# Shaping a minibinder for an arylesterase surface

The target is an arylesterase from Bacteroidota, and the starting design is a minibinder of 63 residues. Every structure and every verdict on binding here comes from a prediction rather than a measurement.

Target sequence: MKKRKLVCLGDSLTEGYGVERVYWWSELLDRTLDIEIVNEGISGDTTGGMLARFKTSVIDHDPSHLLITGGTNDLYFGIPNHYIISNIMAMTRQARYRGIISVIGIPTPFFPPEPQSRHTFQEGMDYVKLIESYQEELRRYAKEDEFEVIDFSLNMEPHLFLEDGLHANEEGHRQMYKNARPILERIFDL

Starting design: MKKSDEERLLSFFYSIKQYFDYIGREPTDEDVELFYERLGSHLSGYSFEEVRERFFEFLKERR

In silico complex, binder last:
Amino acid sequence: MKKRKLVCLGDSLTEGYGVERVYWWSELLDRTLDIEIVNEGISGDTTGGMLARFKTSVIDHDPSHLLITGGTNDLYFGIPNHYIISNIMAMTRQARYRGIISVIGIPTPFFPPEPQSRHTFQEGMDYVKLIESYQEELRRYAKEDEFEVIDFSLNMEPHLFLEDGLHANEEGHRQMYKNARPILERIFDL
Amino acid sequence: MKKSDEERLLSFFYSIKQYFDYIGREPTDEDVELFYERLGSHLSGYSFEEVRERFFEFLKERR
């Protein structure tokens, strides 16, 4: 049997920005499930950055499974959904070549603390709407290509986020853990 | 596992490069500063000036 090892590749939503390690959803999974969890989140990363480090951050760990959760920072800078999803699919193809099973993570929503906070780097772009559109399209691609999905957005209400409305607080991490746990239990036959 | 500062810096550089490759223009110093302000919070071991200087060296190596 291949080792039960999950690499979580992503950005700040994966790394656990803004809360102590003991509260990270990845740490909670590592402590409660009989699988090895490797956190390869880098705050601020994009799917371009994730793809660029795929060898060192994923392949070199020799995992059985890979969870890819990215795109939030790409969207801030106006990178379109198809470009982002193309990067994710490239990562899944590299994983597949090595016998690594990919799981697609749907990123959490954005609840801007102020009306002016909802805009991206490019003028006239609504970051809330961009994230919502991306989540929908990513779910569709994952379904069409028959990937397992962890939808981190489920039940993520505004009070589960830090003041920036983007990063989960301690309780938000517990909800993300609840969203991930049953999927991983099924995937790893636990 | 903790990411090295160099890994974080490299990921940041590819994130900027991806954006400017997509829009089809060269980044300026101001562009790098805006990316640093938004995405660079985890680069606390590097000054903005060092990040900017190394970013343009990174670009030269890939042209």
């Amino acid at each position: 049997m291949k080792k039960r090892k999950l690499v979580c590749l992503g950005d700040s939503l994966t790394e656990g920005y803004g809360v102590e390690r003991v509260y990270w959803w990845s740490e909670l999974l590592d402590r409660t499930l009989d699988i090895e969890i490797v956190n390869e989140g880098i705050s601020g990363d994009t799917t371009g950055g994730m793809l660029a480090r795929f060898k060192t951050s994923v392949i070199d760990h020799d995992p059985s499974h890979l969870l890819i959760t990215g795109g939030t920072n790409d969207l801030y800078f106006g990178i379109p959904n198809h470009y982002i999803i193309s990067n994710i699919m490239a990562m899944t193809r590299q994983a597949r070549y090595r016998g690594i099973i990919s799981v697609i993570g749907i990123p959490t929503p954005f609840f801007p603390p102020e009306p002016q906070s909802r805009h991206t780097f490019q003028e006239g772009m609504d970051y809330v709407k961009l994230i919502e559109s991306y989540q929908e399209e990513l779910r569709r691609y994952a379904k069409e290509d028959e990937f397992e999905v962890i939808d981190f957005s489920l039940n993520m209400e505004p009070h589960l986020f830090l003041e920036d409305g983007l990063h989960a607080n301690e309780e938000g991490h517990r909800q993300m853990y609840k969203n991930a746990r049953p999927i991983l239990e099924r995937i790893f036959d636990l | 596992m903790k990411k090295s500062d160099e890994e974080r810096l490299l990921s940041f550089f590819y994130s900027i490069k991806q954006y400017f490759d997509y829009i089809g223009r060269e980044p300026t110093d101001e562009d790098v500063e805006l990316f640093y302000e938004r995405l660079g919070s985890h680069l606390s071991g590097y000054s903005f000036e060092e990040v900017r200087e190394r970013f343009f060296e990174f670009l030269k190596e890939r042209r």

The binder lays its first helix across the target. At one end, binder K3, in the loop before the helix, forms a salt bridge with target E40, and binder R8 forms another with target E15. In the middle, binder S11 and S15 hydrogen-bond to target D45, while binder Q18 reaches target G48, D74 and N87. At the far end, binder Y19 and Y22 meet a largely hydrophobic patch that includes target F77, I79, P80 and Y83. The binder's second helix runs alongside, resting mainly on target Y76, F77 and F121.

Each trial makes one or more replacements in the working design, which is the highest-ranked sequence up to that point.

## Trial 1: E7A

The replacement E7A, in the first helix, is predicted to improve binding. The glutamate hydrogen-bonds to target T56, whereas alanine only grazes target I42 and R53. Nearby, binder K3 trades its salt bridge with target E40 for one with E15 and gains hydrogen bonds to the target backbone at N39 and G41. That rearrangement may outweigh the lost bond. A7 enters the working design.

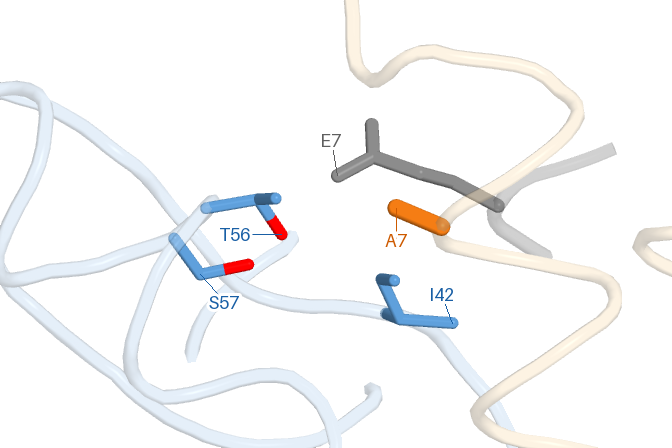
E7A beside target I42, T56 and S57, with the old side chain in gray, the new one in orange and target residues in blue. In every panel, a dashed line is a polar contact in that particular model; the description keeps to bonds found in a majority of the models.

## Trial 2: Y22S and F35G

With Y22S in the first helix and F35G in the second, the design ranks far lower, and both are discarded. Binder Y22 normally covers target I79, P80 and Y83, and binder F35 leans on target F77. The variant cannot be placed reliably, so its contacts are unknown. Stripping aromatic rings from a hydrophobic patch is a likely cause, and glycine may also weaken the helix, but the two replacements cannot be judged separately.

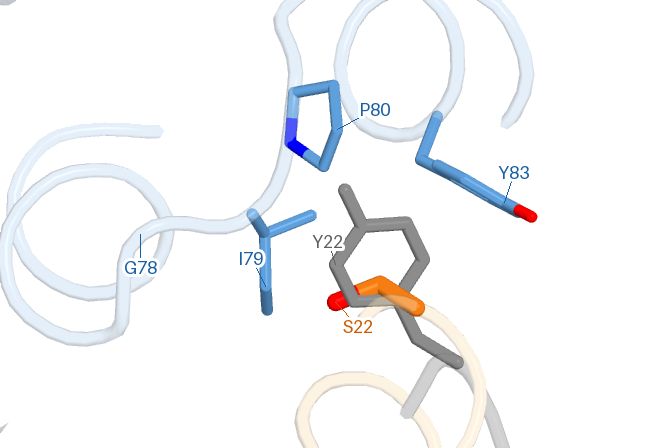
Y22S with target G78, I79, P80 and Y83.

## Trial 3: M1L and F35Y

Pairing M1L at the N-terminus with F35Y leaves the prediction about level. The binder's first residue shifts from a faint contact with target N39 to an equally faint one with R21. The new tyrosine keeps target F77 and adds F121, and binder Y19 picks up target I79 and Q122. However, binder K3 loses its links to target E15 and G41, so gains and losses may cancel. Neither replacement is kept.

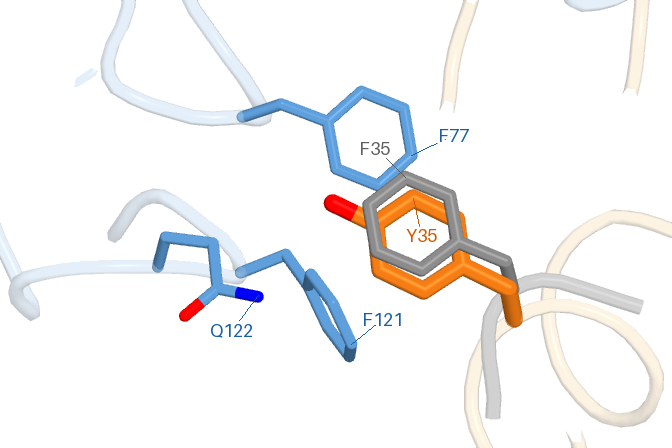
F35Y with target F77, F121 and Q122.

## Trial 4: K3S and R38H

K3S in the opening loop and R38H in the second helix together rank about the same as the working design, which stays as it is. Serine gives up the lysine's salt bridge, backbone hydrogen bonds and packing, and histidine loses the arginine's light touch on target F77. Binder S11 gains contact with target G49. The lysine's polar network seems worth less than it looks, perhaps because water competes well for exposed polar groups.

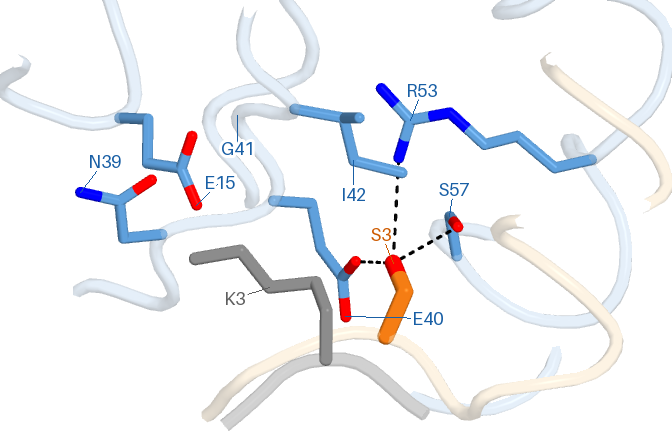
K3S with target residues including E15, N39, E40, G41 and I42.

## Trial 5: Y19R

The Y19R variant, altered in the first helix, is predicted to bind worse. Tyrosine lies against target F77, while arginine hydrogen-bonds to that residue's backbone instead. A polar bond from a flexible side chain appears to be a poor exchange for ring packing here, and Y19 stays.

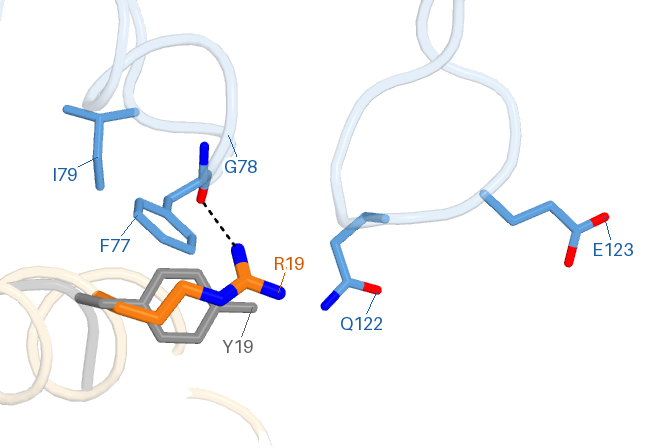
Y19R with target F77, G78, I79, Q122 and E123.

## Trial 6: S11A and H42S

S11A in the first helix and H42S in the loop after the second come out ahead in the prediction. Binder position 11 gives up hydrogen bonds to target D45 and R53, and the alanine nestles against I42 and D45. Binder S15 now hydrogen-bonds to that aspartate, as it does in the starting design. At binder position 42, histidine's packing on target Y17 and S43 gives way to slight contact with I42 and S43.

A small, helix-friendly methyl group may suit position 11, although either replacement could be responsible. Both are carried forward.

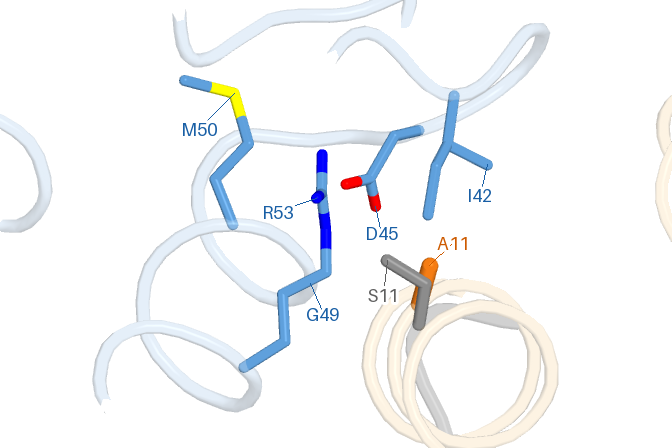
S11A with target I42, D45, G49, M50 and R53.

## Trial 7: S15Y

S15Y, in the middle of the first helix, is predicted to impair binding severely. The serine fits closely against target T46 and hydrogen-bonds to D45 and T46, including the latter's backbone. With tyrosine, no trustworthy bound arrangement emerges. Its hydroxyl sits beyond a bulky ring, so it probably cannot reproduce those bonds and may push the helix away. The working design retains S15.

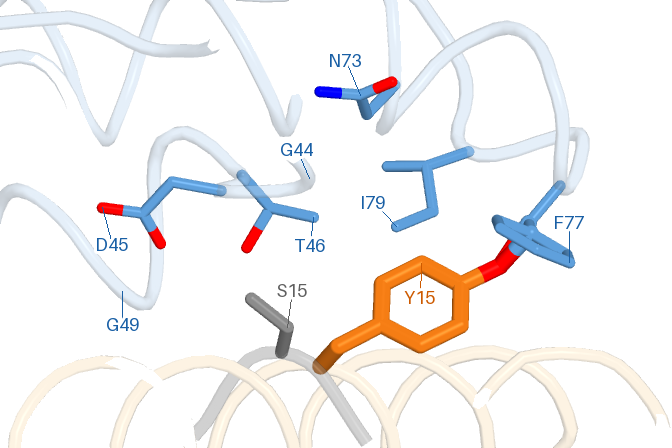
S15Y with target residues including G44, D45, T46 and G49.

## Trial 8: Y22E and L39V

The calculation strongly disfavors Y22E combined with L39V in the second helix. In the working design, Y22 rests on target I79, P80 and Y83, and L39 on target G44. The variant's position is too uncertain to read contacts from. A charge facing a hydrophobic patch is plausibly costly, and the shorter valine may add to the damage. Neither is adopted.

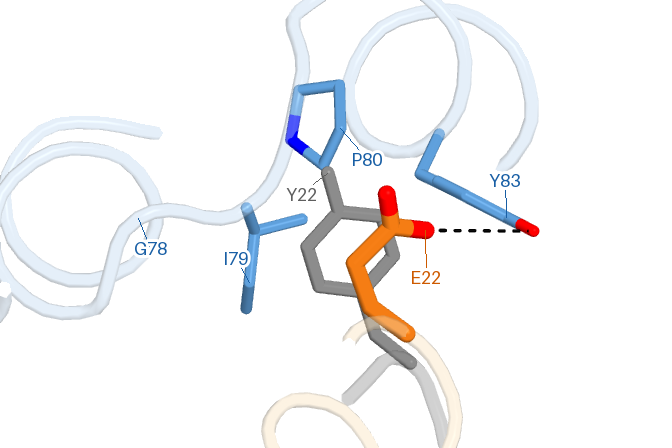
Y22E with target G78, I79, P80 and Y83.

## Trial 9: A11N

On its own, A11N comes out far behind in the prediction. The alanine sits snugly on target I42 and D45, and the asparagine variant has no dependable placement. Since both serine and alanine are accommodated at this binder position, size seems a likelier problem than polarity alone. A11 remains.

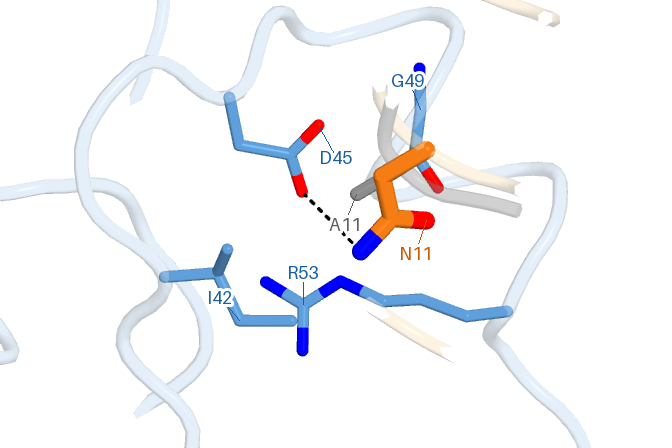
A11N with target I42, D45, G49 and R53.

## Trial 10: K3P and R38V

A design carrying K3P and R38V is predicted to bind better. Proline drops the lysine's salt bridge and hydrogen bonds but, unlike the serine of trial 4, preserves packing on target E40 and I42. Valine only brushes target Y76 and F77, where the arginine lies more firmly, and binder A7 settles against target R53.

Proline may help by stiffening the loop while keeping its packing, though the trial does not isolate it. Both replacements join the working design.

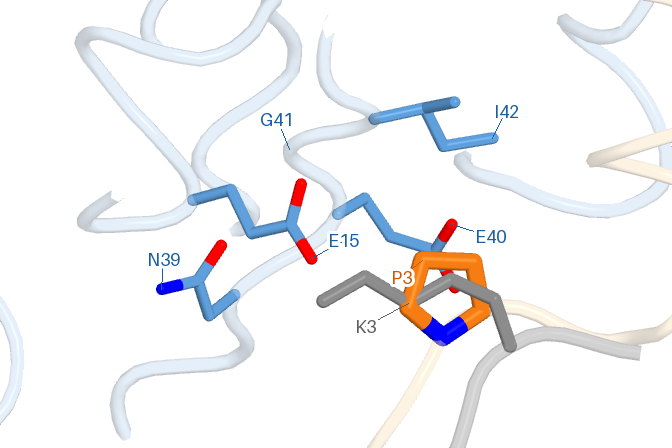
K3P with target E15, N39, E40, G41 and I42.

## Trial 11: K2G and A7V

K2G in the opening loop and A7V in the first helix rank higher together, and both are kept. Glycine skims target N39, where the lysine has no lasting contact. Valine holds on to target R53 and extends to T56.

Elsewhere, binder R8 forms a salt bridge with target E15, and binder V38 closes on target Y76. Binder A11 moves from target I42 and D45 to G49, and binder L10 leaves target R53. The benefit may therefore reflect a small reseating of the binder as well as the valine's extra surface.

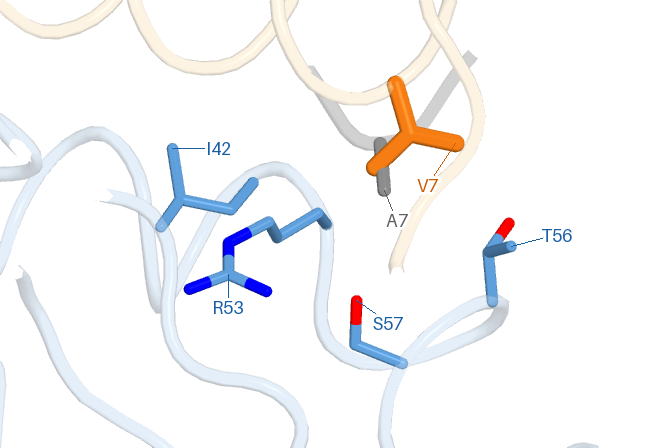
A7V with target I42, R53, T56 and S57.

## Trial 12: F35I and S42P

Predicted binding is essentially unchanged by F35I with S42P. Isoleucine maintains the contact with target F77 and adds F121. Proline exchanges serine's hydrogen bond to the backbone of target S43 for packing on I42 and S43, while binder L39 loses touch with target N73. This looks like an even trade, and the working design keeps F35 and S42.

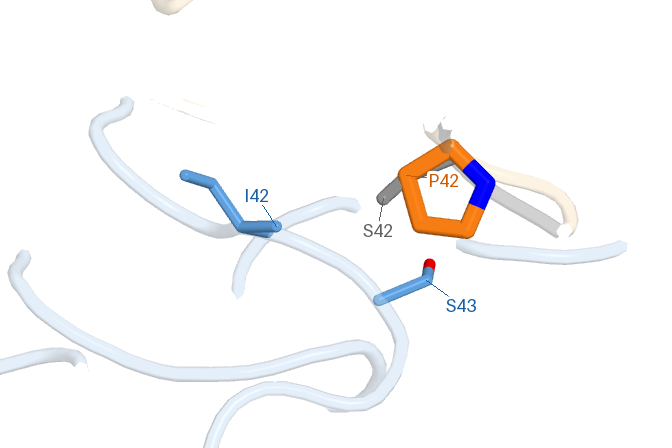
S42P with target I42 and S43.

## Trial 13: Y14H

Y14H, in the first helix, comes out roughly even in the prediction. Either ring lies on target A52, which suggests that this contact does not specifically need tyrosine. With no clear gain, Y14 stays.

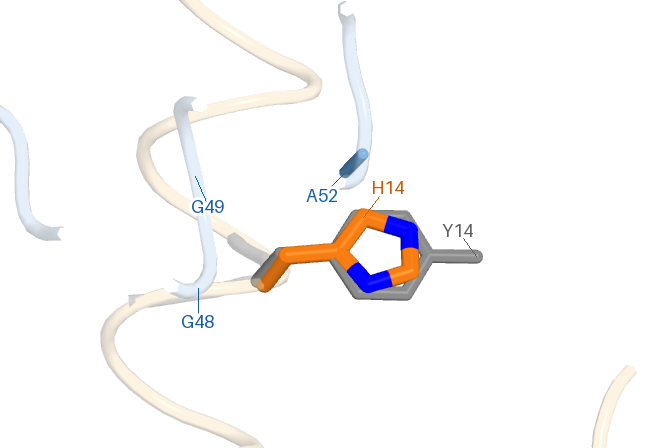
Y14H with target G48, G49 and A52.

## Trial 14: M1Q, L10K and G45A

The combination of M1Q, L10K and G45A is favored by the calculation. At the N-terminus, glutamine hydrogen-bonds to target R21, whereas methionine has no stable partner. In the first helix, lysine turns leucine's marginal contact with target A52 into a hydrogen bond to its backbone. Binder position 45, in a loop, makes no persistent target contact either way. The new polar bonds could explain the gain, but an indirect effect of the alanine is also possible. All three are carried forward.

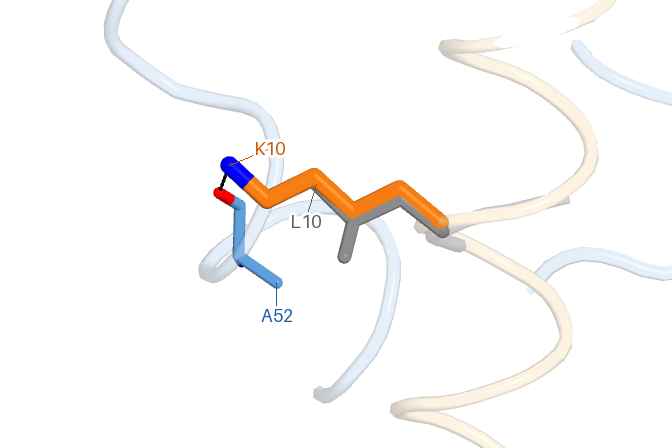
L10K with target A52.

## Trial 15: R8M and F35Y

With R8M in the first helix and F35Y in the second, the design is predicted to bind far worse, and neither is retained. Binder R8 pairs with target E15 and lies along I42, and binder F35 contacts target F77. The variant yields no credible complex for comparison. Because F35Y is tolerated in trial 3, suspicion falls on losing the arginine, although that earlier sequence differs at other positions too.

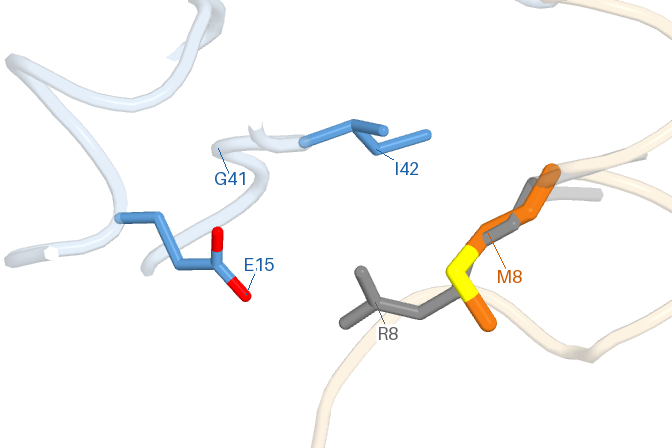
R8M with target E15, G41 and I42.

## The resulting design

The best design overall is the one from trial 14. It ranks far higher than the start, and its interface is predicted with confidence. It carries M1Q, K2G, K3P, E7V, L10K, S11A, R38V, H42S and G45A.

Final design: QGPSDEVRLKAFFYSIKQYFDYIGREPTDEDVELFYEVLGSSLSAYSFEEVRERFFEFLKERR

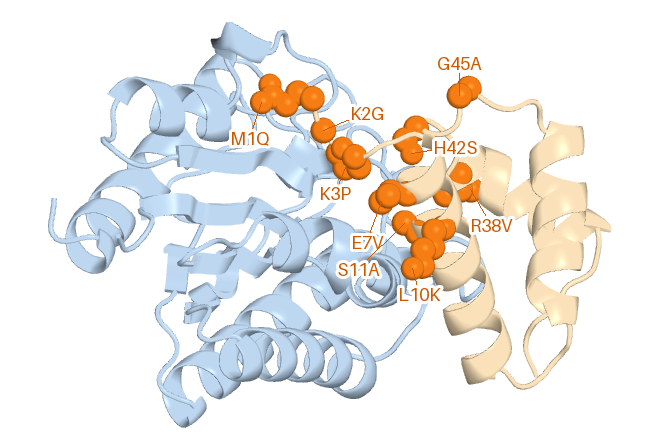
The whole final complex, with the target in pale blue, the binder in pale orange and side chains that differ from the start as orange spheres.

## What this target wants from a binder

The predictions favor a helix with small side chains where it crosses target D45, T46 and G49. That means alanine at binder position 11 and a hydrogen-bonding serine at 15, since the larger residue tried at each is strongly disfavored. Binder Q18 supplies hydrogen bonds in both the starting and final models, though no trial tests it.

The target's hydrophobic patch around F77, I79, P80 and Y83 appears to want aromatic rings at binder positions 19 and 22, backed by nonpolar side chains at 34, 35, 38 and 39. Designs that put a charge at 19 or 22, or shrink 22 and 35 together, rank lower.

Near target E40, I42 and R53, the favored designs use compact nonpolar residues, with proline at binder position 3 and valine at 7. They keep binder R8 opposite target E15 and add polar side chains at binder positions 1 and 10, though these preferences all rest on combined replacements. Binder positions 14 and 42 allow some variety. Above all, the predictions argue against crowding the middle of the first helix or uncovering the hydrophobic patch.